# Side-chain recognition between a minibinder and a PhoH-like protein

The target is a bacterial PhoH-like protein.

Target sequence: MHGSRKSPTSSPRKSDSCPPSSDNVPDSKTLRYPNARHLHQLYGGSEANLTRAESALGVRLATRDDWLKLEGPAEAIARAEEFFTLLNAGKTQGLAVRTPDFIRLLELYVQDNGASLRTLVNEPVVIATQRKSIVPKTLGQKLYLQAIQKNPIVFGIGPAGTGKTYLAMAAAISALLKNQVQRIVLTRPAVEAGEALGFLPGDLREKILPYLRPLYDALHDMLDPQDVATLSEKGVIEIAPLAYMRGRTLANAYIILDEAQNTSHEQMMMFLTRLGDDSRMIVTGDITQIDLPRHKVSGLVQAPRILRNIPGIEFHHFTASDVVRHPLVQKIIDAYEQARSAEPIGPG

Starting minibinder sequence: SEAERLAANLKELLDQTEEAAKKLKDDPAGREKRRLLQEYKEQFEREKDSMSAEEINEMFLDNLHILWGVLFLYMTQRRLAERRQ

Here is the predicted structure of the unmutated complex.
């Protein structure tokens, strides 16, 4: 198949009341890349992404082999060139670009004429803790951490394996070690489905561990065990159920609400209003994991609707492209999905 | 009844938590955890026969921070003790 495309045709005839314009003679610019595969990966492997970029940036895009041709007004060409240059810089940093990422990055560029995308690409994010330095592995994770640096309240919404709680913990621990806050408050809803004491008789660990394990593991991944014990004994690190926050004002604190999908509207509002001076809040949850009575609406589902226009509150939505897995685990998942797709599903 | 089942579950949980609390270091944090837990057990024993299932669950939830505090401190101190071996 030949890759040559015709020059753009003239615009449809418009009313004679339009002033004369030189934009009927398109300028053009050609960008070159190391190879065709590199270029193909840059737009997420989707021709639909190029069509979206044409509409959003006001240019015509043509690609073949290792080149991308930009046609249109000079200002539109400059914006499109910058957009693809920023995408390429992100790719060289090892951040994967998938179709959902391309759309999100294009929207980010258009929103403020590239200011936020330049910040995303050009500002490194490294979070130092005692035991490790934490860097984002996906563009979504980088956006999340940058939002955390800029906003008093950040919501991290997405599926398991995206790092939403782990990265929030990292940010809180780093702030504590830098003396930017005096304490960390880690909270989550107790199971509110009427199951709190429905546990079978058993070991204390089995009855309480589901509430504590993820937070405990994250603390020990980032801090020496002696320091976790010492800071907890001093009340510098506090782990408490959500109900215990009622009536408190949490000043000089980094505050994390985990499992927020399991809050009511009233609990969410109660939590957010605990914010005191010199404090930060991160709210994490997964709307696919709601464990509330069927008549109750999750506070995590309602919050983006209610709070969407309040400066200082940022909502970050992770996608499947932000799930980070061991490479072997991903191969296993792919193999099982391939086997399932190959088997016909009979009537039950 | 449901109330009797929940009360028995809470009693067992409190007894197991007390055993963990006895193993905490004898320092201000450990003494405070043991004190709070003792007050909770005493409240439970006074009220257990007069509470509905809902009231028992509310008592559990209202005091869950005590149980979490004891378990978290116990696990952390046990981890340190194991490293010395």

All structures and mutation effects described here are computed predictions, not measurements.

## The third helix and the interhelical loop

The first candidate is A20L/F72N. Ala20, in the binder's first helix, only grazes target Leu204, while Phe72, in the third helix, lies against target Tyr216, Leu219, Val228, Ser232 and Ile239. The predicted verdict is strongly destabilizing for binding, and the starting design remains the baseline. The variant cannot be placed reliably on the target. A small polar amide is probably a poor substitute for an aromatic ring on this largely nonpolar patch, although A20L may share the blame.

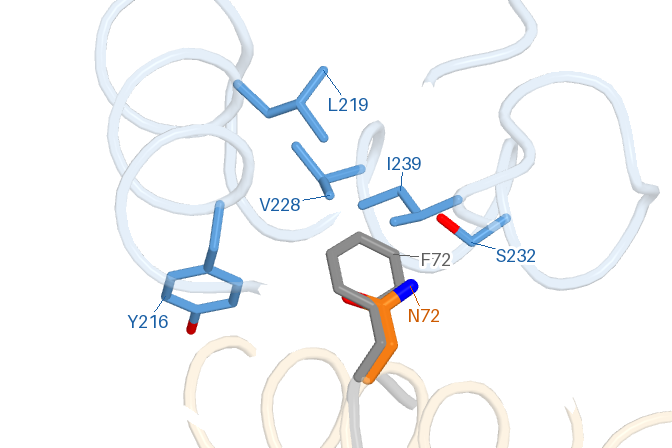
F72N overlaid on the earlier design's pose, with the old side chain in gray, the new one in orange, and target Tyr216, Leu219, Val228, Ser232 and Ile239 in blue. Here and below, any dashes link polar atoms that lie close in one sampled model; the discussion ignores those that don't recur across predictions.

D27N alters the loop between the binder's first two helices, where Asp27 sits near the similarly charged target Glu233. The thing to know about D27N is that it greatly strengthens the modelled interaction, so it enters the baseline. Asn27 forms a hydrogen bond to Glu233, and binder Thr76 gains contact with target Tyr216. Asparagine keeps roughly the shape of aspartate but is uncharged and can donate hydrogen bonds, which probably turns a repulsion into an attraction.

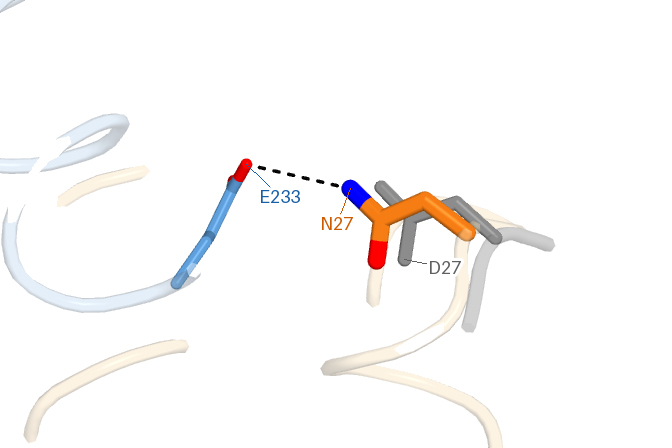
D27N beside target Glu233.

K25A/R83A shortens two basic side chains. Lys25, in the same loop, brushes target Glu233, and Arg83, near the end of the third helix, rests on target Pro225. One would expect this variant to bind more tightly than the baseline, and both mutations are carried forward. Ala25 has no persistent target contact, Ala83 still meets Pro225, and binder Arg84 gains a hydrogen bond to target Gln226. A smaller residue at position 83 may let the helix end settle better, but neither mutation can be credited alone.

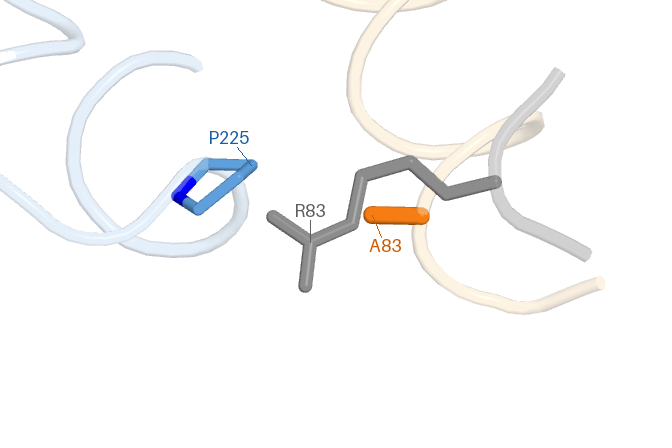
R83A beside target Pro225.

N57E/L80A changes two widely separated sites on the third helix. Asn57 lightly touches target Gly194 and Leu197, while Leu80 leans on target Pro225 and Gln226. The variant is predicted to bind better and becomes the baseline. Glu57 only skims Gly194, Ala80 keeps the leucine's partners, and binder Leu73 gains contact with target Ser232. A methyl group appears sufficient at position 80, though the gain could come from either mutation.

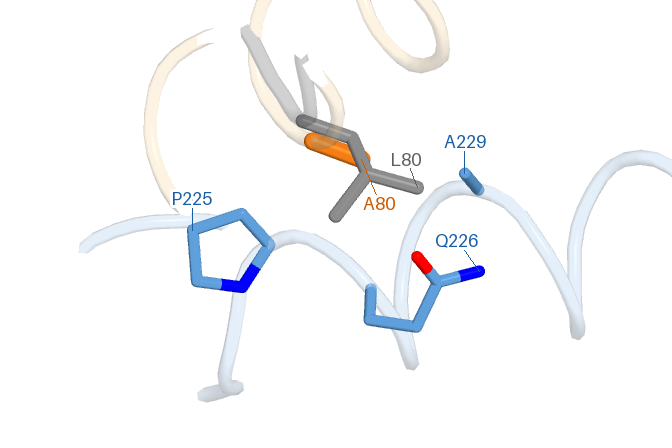
L80A with target Pro225, Gln226 and Ala229.

## The first helix and the C-terminal tip

L13F enlarges a residue of the binder's first helix that contacts target Leu204. In the prediction, this candidate shows essentially unchanged binding, and the baseline keeps its leucine. Phe13 reaches target Leu197 and Lys207 as well as Leu204, and binder Asn9 now touches target Pro201. The wider contact brings no evident benefit, a reminder that touching more of a target need not improve a design.

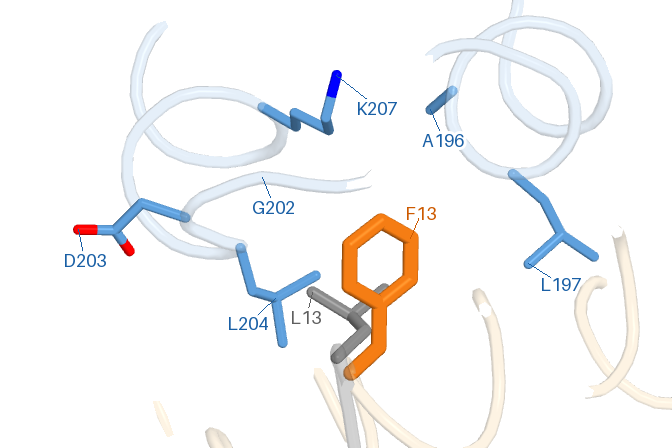
L13F among target Ala196, Leu197, Gly202, Asp203, Leu204 and Lys207.

R84Q removes a positive charge at the binder's tip, where Arg84 is hydrogen-bonded to target Gln226. The computed verdict is neutral for binding, and Arg84 stays. Gln84 bonds to the same partner, which suggests that this contact calls for a hydrogen-bonding group and has little use for the charge.

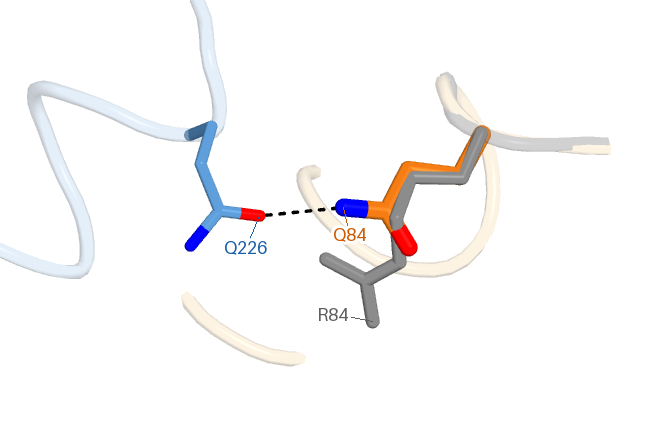
R84Q beside target Gln226.

## The aromatic center and its neighbors

In A29H/F72V, the mutated residues are Ala29, which touches target Glu233 from the second helix, and Phe72, which in the baseline contacts target Tyr216, Leu219 and Ile239. The main point about this pair is that it greatly weakens the predicted interaction, and it is set aside. His29 stays against Glu233 and adds a hydrogen bond to its backbone. Val72 touches target Leu212 and Ile239 but loses Tyr216 and Leu219. Both replacements of Phe72 accompany large losses, suggesting that the ring's reach matters as well as its nonpolar character, although neither is tested alone.

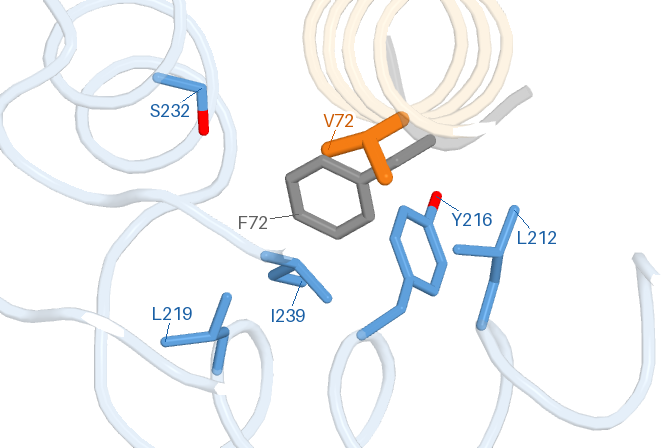
F72V among target Leu212, Tyr216, Leu219, Ser232 and Ile239.

W68M/T76V changes the residues one helical turn to either side of Phe72. Trp68 spreads across target Arg188, Leu212, Ile239, Ala240 and Pro241, while Thr76 fits against target Tyr216, Val228 and Ala229. One would expect this candidate to bind about as tightly as the baseline, which is retained. Met68 keeps Leu212, Ala240 and Pro241, and Val76 keeps all of the threonine's partners. Flexible methionine plausibly covers enough of the nonpolar surface, while valine closely matches threonine in size and branching.

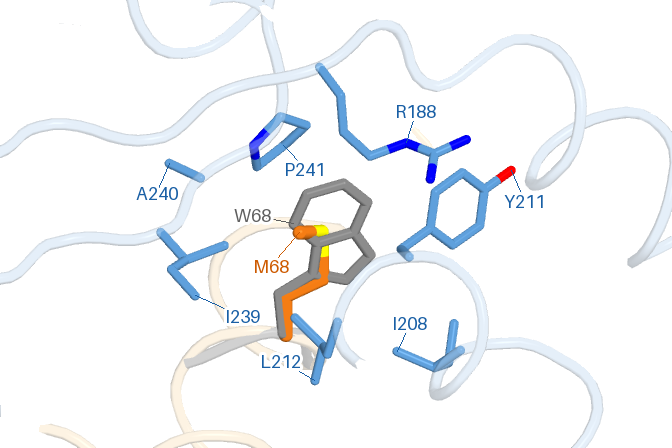
W68M among target Arg188, Ile208, Tyr211, Leu212, Ile239, Ala240 and Pro241.

W68M/R79N combines the same replacement of Trp68 with a mutation farther along the helix. Arg79 contacts target His220 and Pro225 but lies close to the positive charge of target Arg131. The variant is modelled to bind about as well as the baseline and is not adopted. Met68 touches target Ile208, Leu212, Ala240 and Pro241, and Asn79 forms a hydrogen bond to His220. Binder Leu67 and Phe72 pick up target Ile208 and Leu212, respectively. Relief of the charge repulsion may offset lost packing, or both effects may be small.

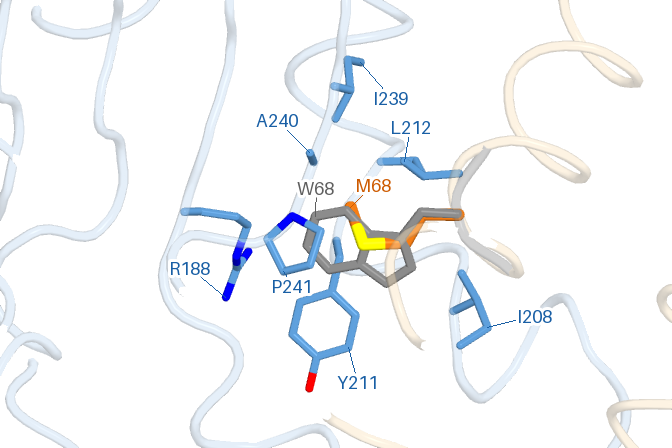
W68M in the W68M/R79N candidate, with target Arg188, Ile208, Tyr211, Leu212, Ile239, Ala240 and Pro241.

## Along the target's glycine-rich stretch

Q16H/E57Q alters two polar binder residues. Gln16, in the first helix, lies against target Leu204 and forms hydrogen bonds to the backbone of Gly202 and Leu204. Glu57 has only marginal contact with target Gly194. The variant shows much the same computed binding, so the baseline stands. His16 loses the backbone bonds and merely grazes target Arg205, whereas Gln57 settles against Gly194 and bonds to its backbone. A loss at one site may balance a gain at the other.

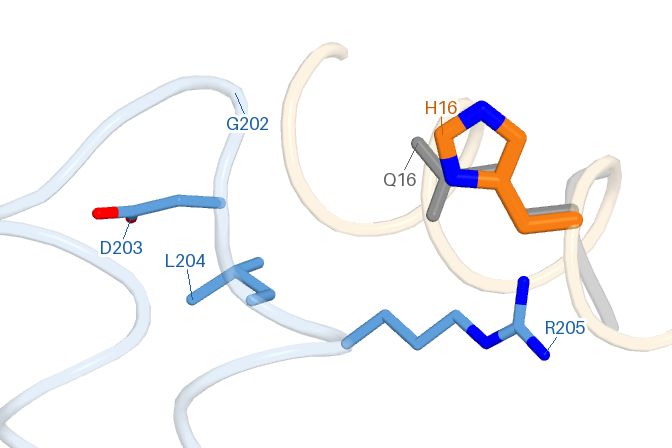
Q16H with target Gly202, Asp203, Leu204 and Arg205.

F60V/A80Q shrinks one residue of the third helix and enlarges another. Phe60 covers target Ala193 and Leu197, and Ala80 meets target Pro225 and Gln226. The predicted verdict is destabilizing for binding, and neither mutation is kept. Both new residues retain those partners, and Gln80 adds target Ala229. However, the hydrogen bonds from binder Arg5 to the target Gly198 backbone and from binder Arg84 to Gln226 disappear, as does the contact of binder Leu73 with target Ser232. Either change in size could shift the binder enough to loosen these contacts.

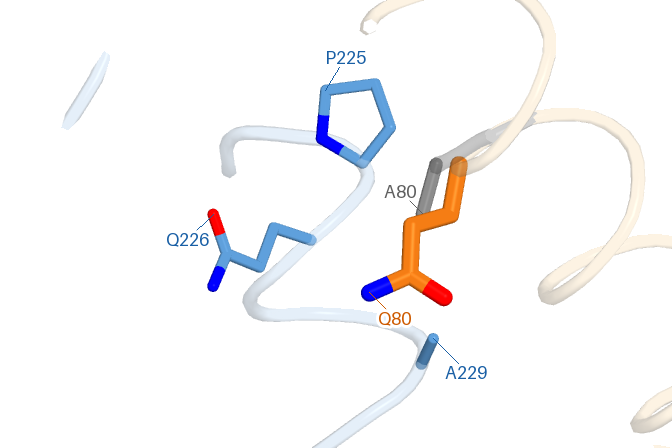
A80Q with target Pro225, Gln226 and Ala229.

## Facing the target helix that bears Glu233

L73Y places an aromatic ring on the third helix, where Leu73 contacts target Ser232 and Glu233. What matters about L73Y is that it weakens the modelled interaction, so leucine stays. Tyr73 still touches Glu233 but loses Ser232, and binder Gln77 loses its hydrogen bond to Glu233. The larger ring probably disturbs the fit around this glutamate.

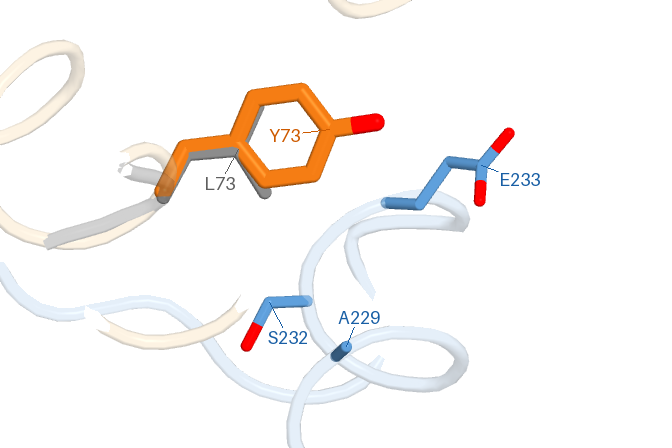
L73Y with target Ala229, Ser232 and Glu233.

T76R introduces a long, charged side chain where binder Thr76 meets target Tyr216, Val228 and Ala229. One would expect this candidate to bind far more weakly than the baseline, and it is dropped. No dependable bound arrangement emerges, so its contacts are unknown. Since valine is tolerated here alongside W68M, the likely problem is that this compact, mostly nonpolar site cannot accommodate arginine's bulk and charge.

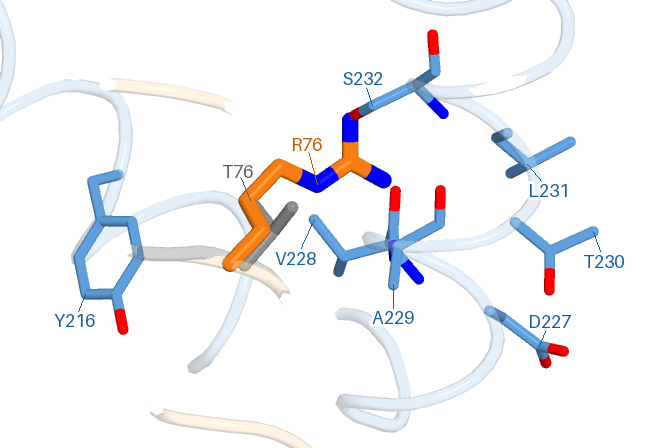
T76R overlaid on the earlier design's pose, with target Tyr216 and Asp227 through Ser232.

N9G/L73E involves both contacting faces of the first and third helices. Asn9 forms a hydrogen bond to the backbone of target Leu197, and Leu73 rests on target Ser232 and Glu233. The variant is predicted to bind worse, leaving the baseline in place. Gly9 scarcely reaches Leu197, and Glu73 brings its negative charge up against Glu233. Binder Glu12 gains a salt bridge to target Lys207, but binder Arg5 loses its bond to target Gly198, and binder Trp68 loses target Ile239. Charge repulsion, lost hydrogen bonds and glycine's low helix propensity could all contribute.

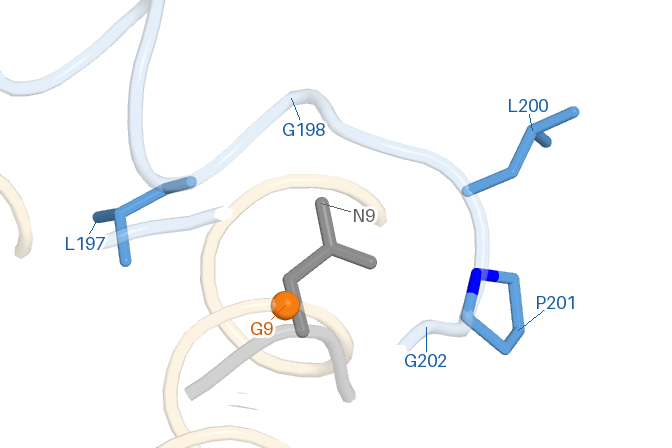
N9G with target Leu197, Gly198, Leu200, Pro201 and Gly202.

## The flanks of the interface

E12L/L13F changes adjacent residues in the first helix. Glu12 only brushes target Gly202, and Leu13 contacts target Leu204. The variant shows about the same predicted binding and is not carried forward. Leu12 makes glancing contact with target Pro201 and Gly202, while Phe13 again meets target Leu197, Leu204 and Lys207. Because L13F alone is also neutral, position 12 seems too peripheral for a nonpolar side chain to help.

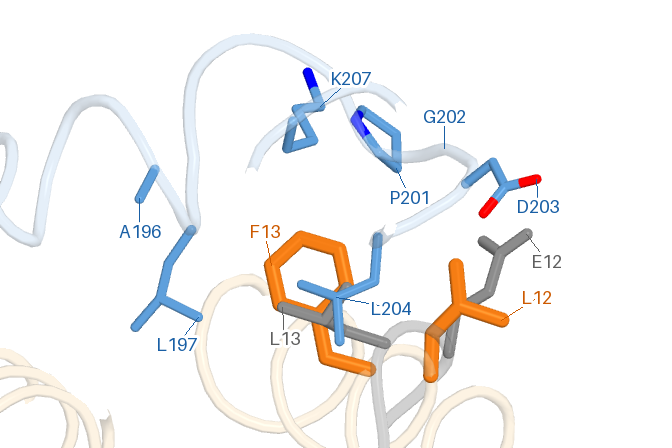
E12L/L13F with target Ala196, Leu197, Pro201 through Leu204, and Lys207.

L10M/H65Y pairs a mutation in the first helix with one in the third. Leu10 lies just within reach of target Leu197, and His65 sits against target Pro241 and Tyr244. The computed verdict is neutral for binding, and the baseline is unchanged. Met10 remains at the margin, and Tyr65 keeps the histidine's partners, suggesting that either flat ring suits this surface.

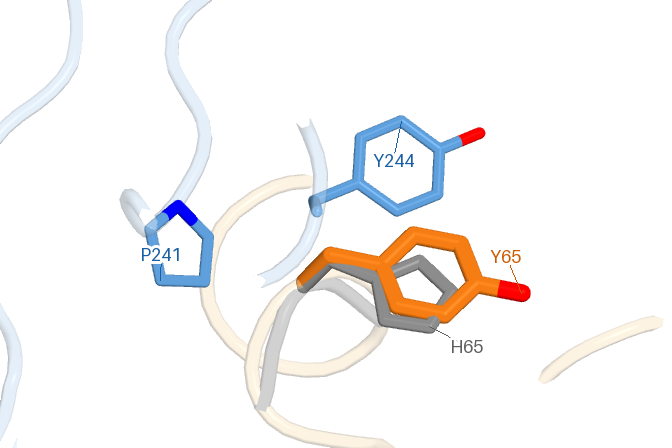
H65Y with target Pro241 and Tyr244.

## The interface as a whole

The best design carries K25A/D27N/N57E/L80A/R83A. It is predicted to bind far better than the starting design, and its interface is modelled with confidence.

Final minibinder sequence: SEAERLAANLKELLDQTEEAAKKLADNPAGREKRRLLQEYKEQFEREKDSMSAEEIEEMFLDNLHILWGVLFLYMTQRRAAEARQ

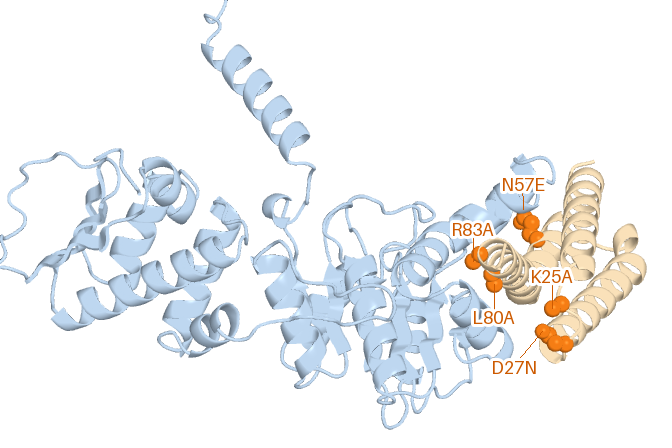
The final complex, with the target in pale blue, the binder in pale orange, and the side chains that differ from the start as orange spheres.

The predictions favor a largely nonpolar face on the binder's third helix. At its center they favor a large aromatic residue at position 72, against target Tyr216, Leu219 and Ile239, and compact threonine or valine at position 76. Position 68 accepts tryptophan or methionine, and position 65 histidine or tyrosine. Leucine is preferred at position 73, and alanine suffices at positions 80 and 83, beside target Pro225. Binder Phe60 and Asn9, both next to target Leu197, appear worth keeping. Many of these preferences rest on paired mutations and are correspondingly tentative.

Around target Glu233, the predictions favor neutral hydrogen-bond donors such as binder Asn27 and Gln77, with D27N giving the clearest gain from a single mutation. Either arginine or glutamine at binder position 84 can bond to target Gln226, and extra bulk at position 13 brings no computed advantage. The predictions disfavor acidic side chains near target Glu233, tyrosine at binder position 73, small replacements for Phe72, and a long, charged residue at position 76.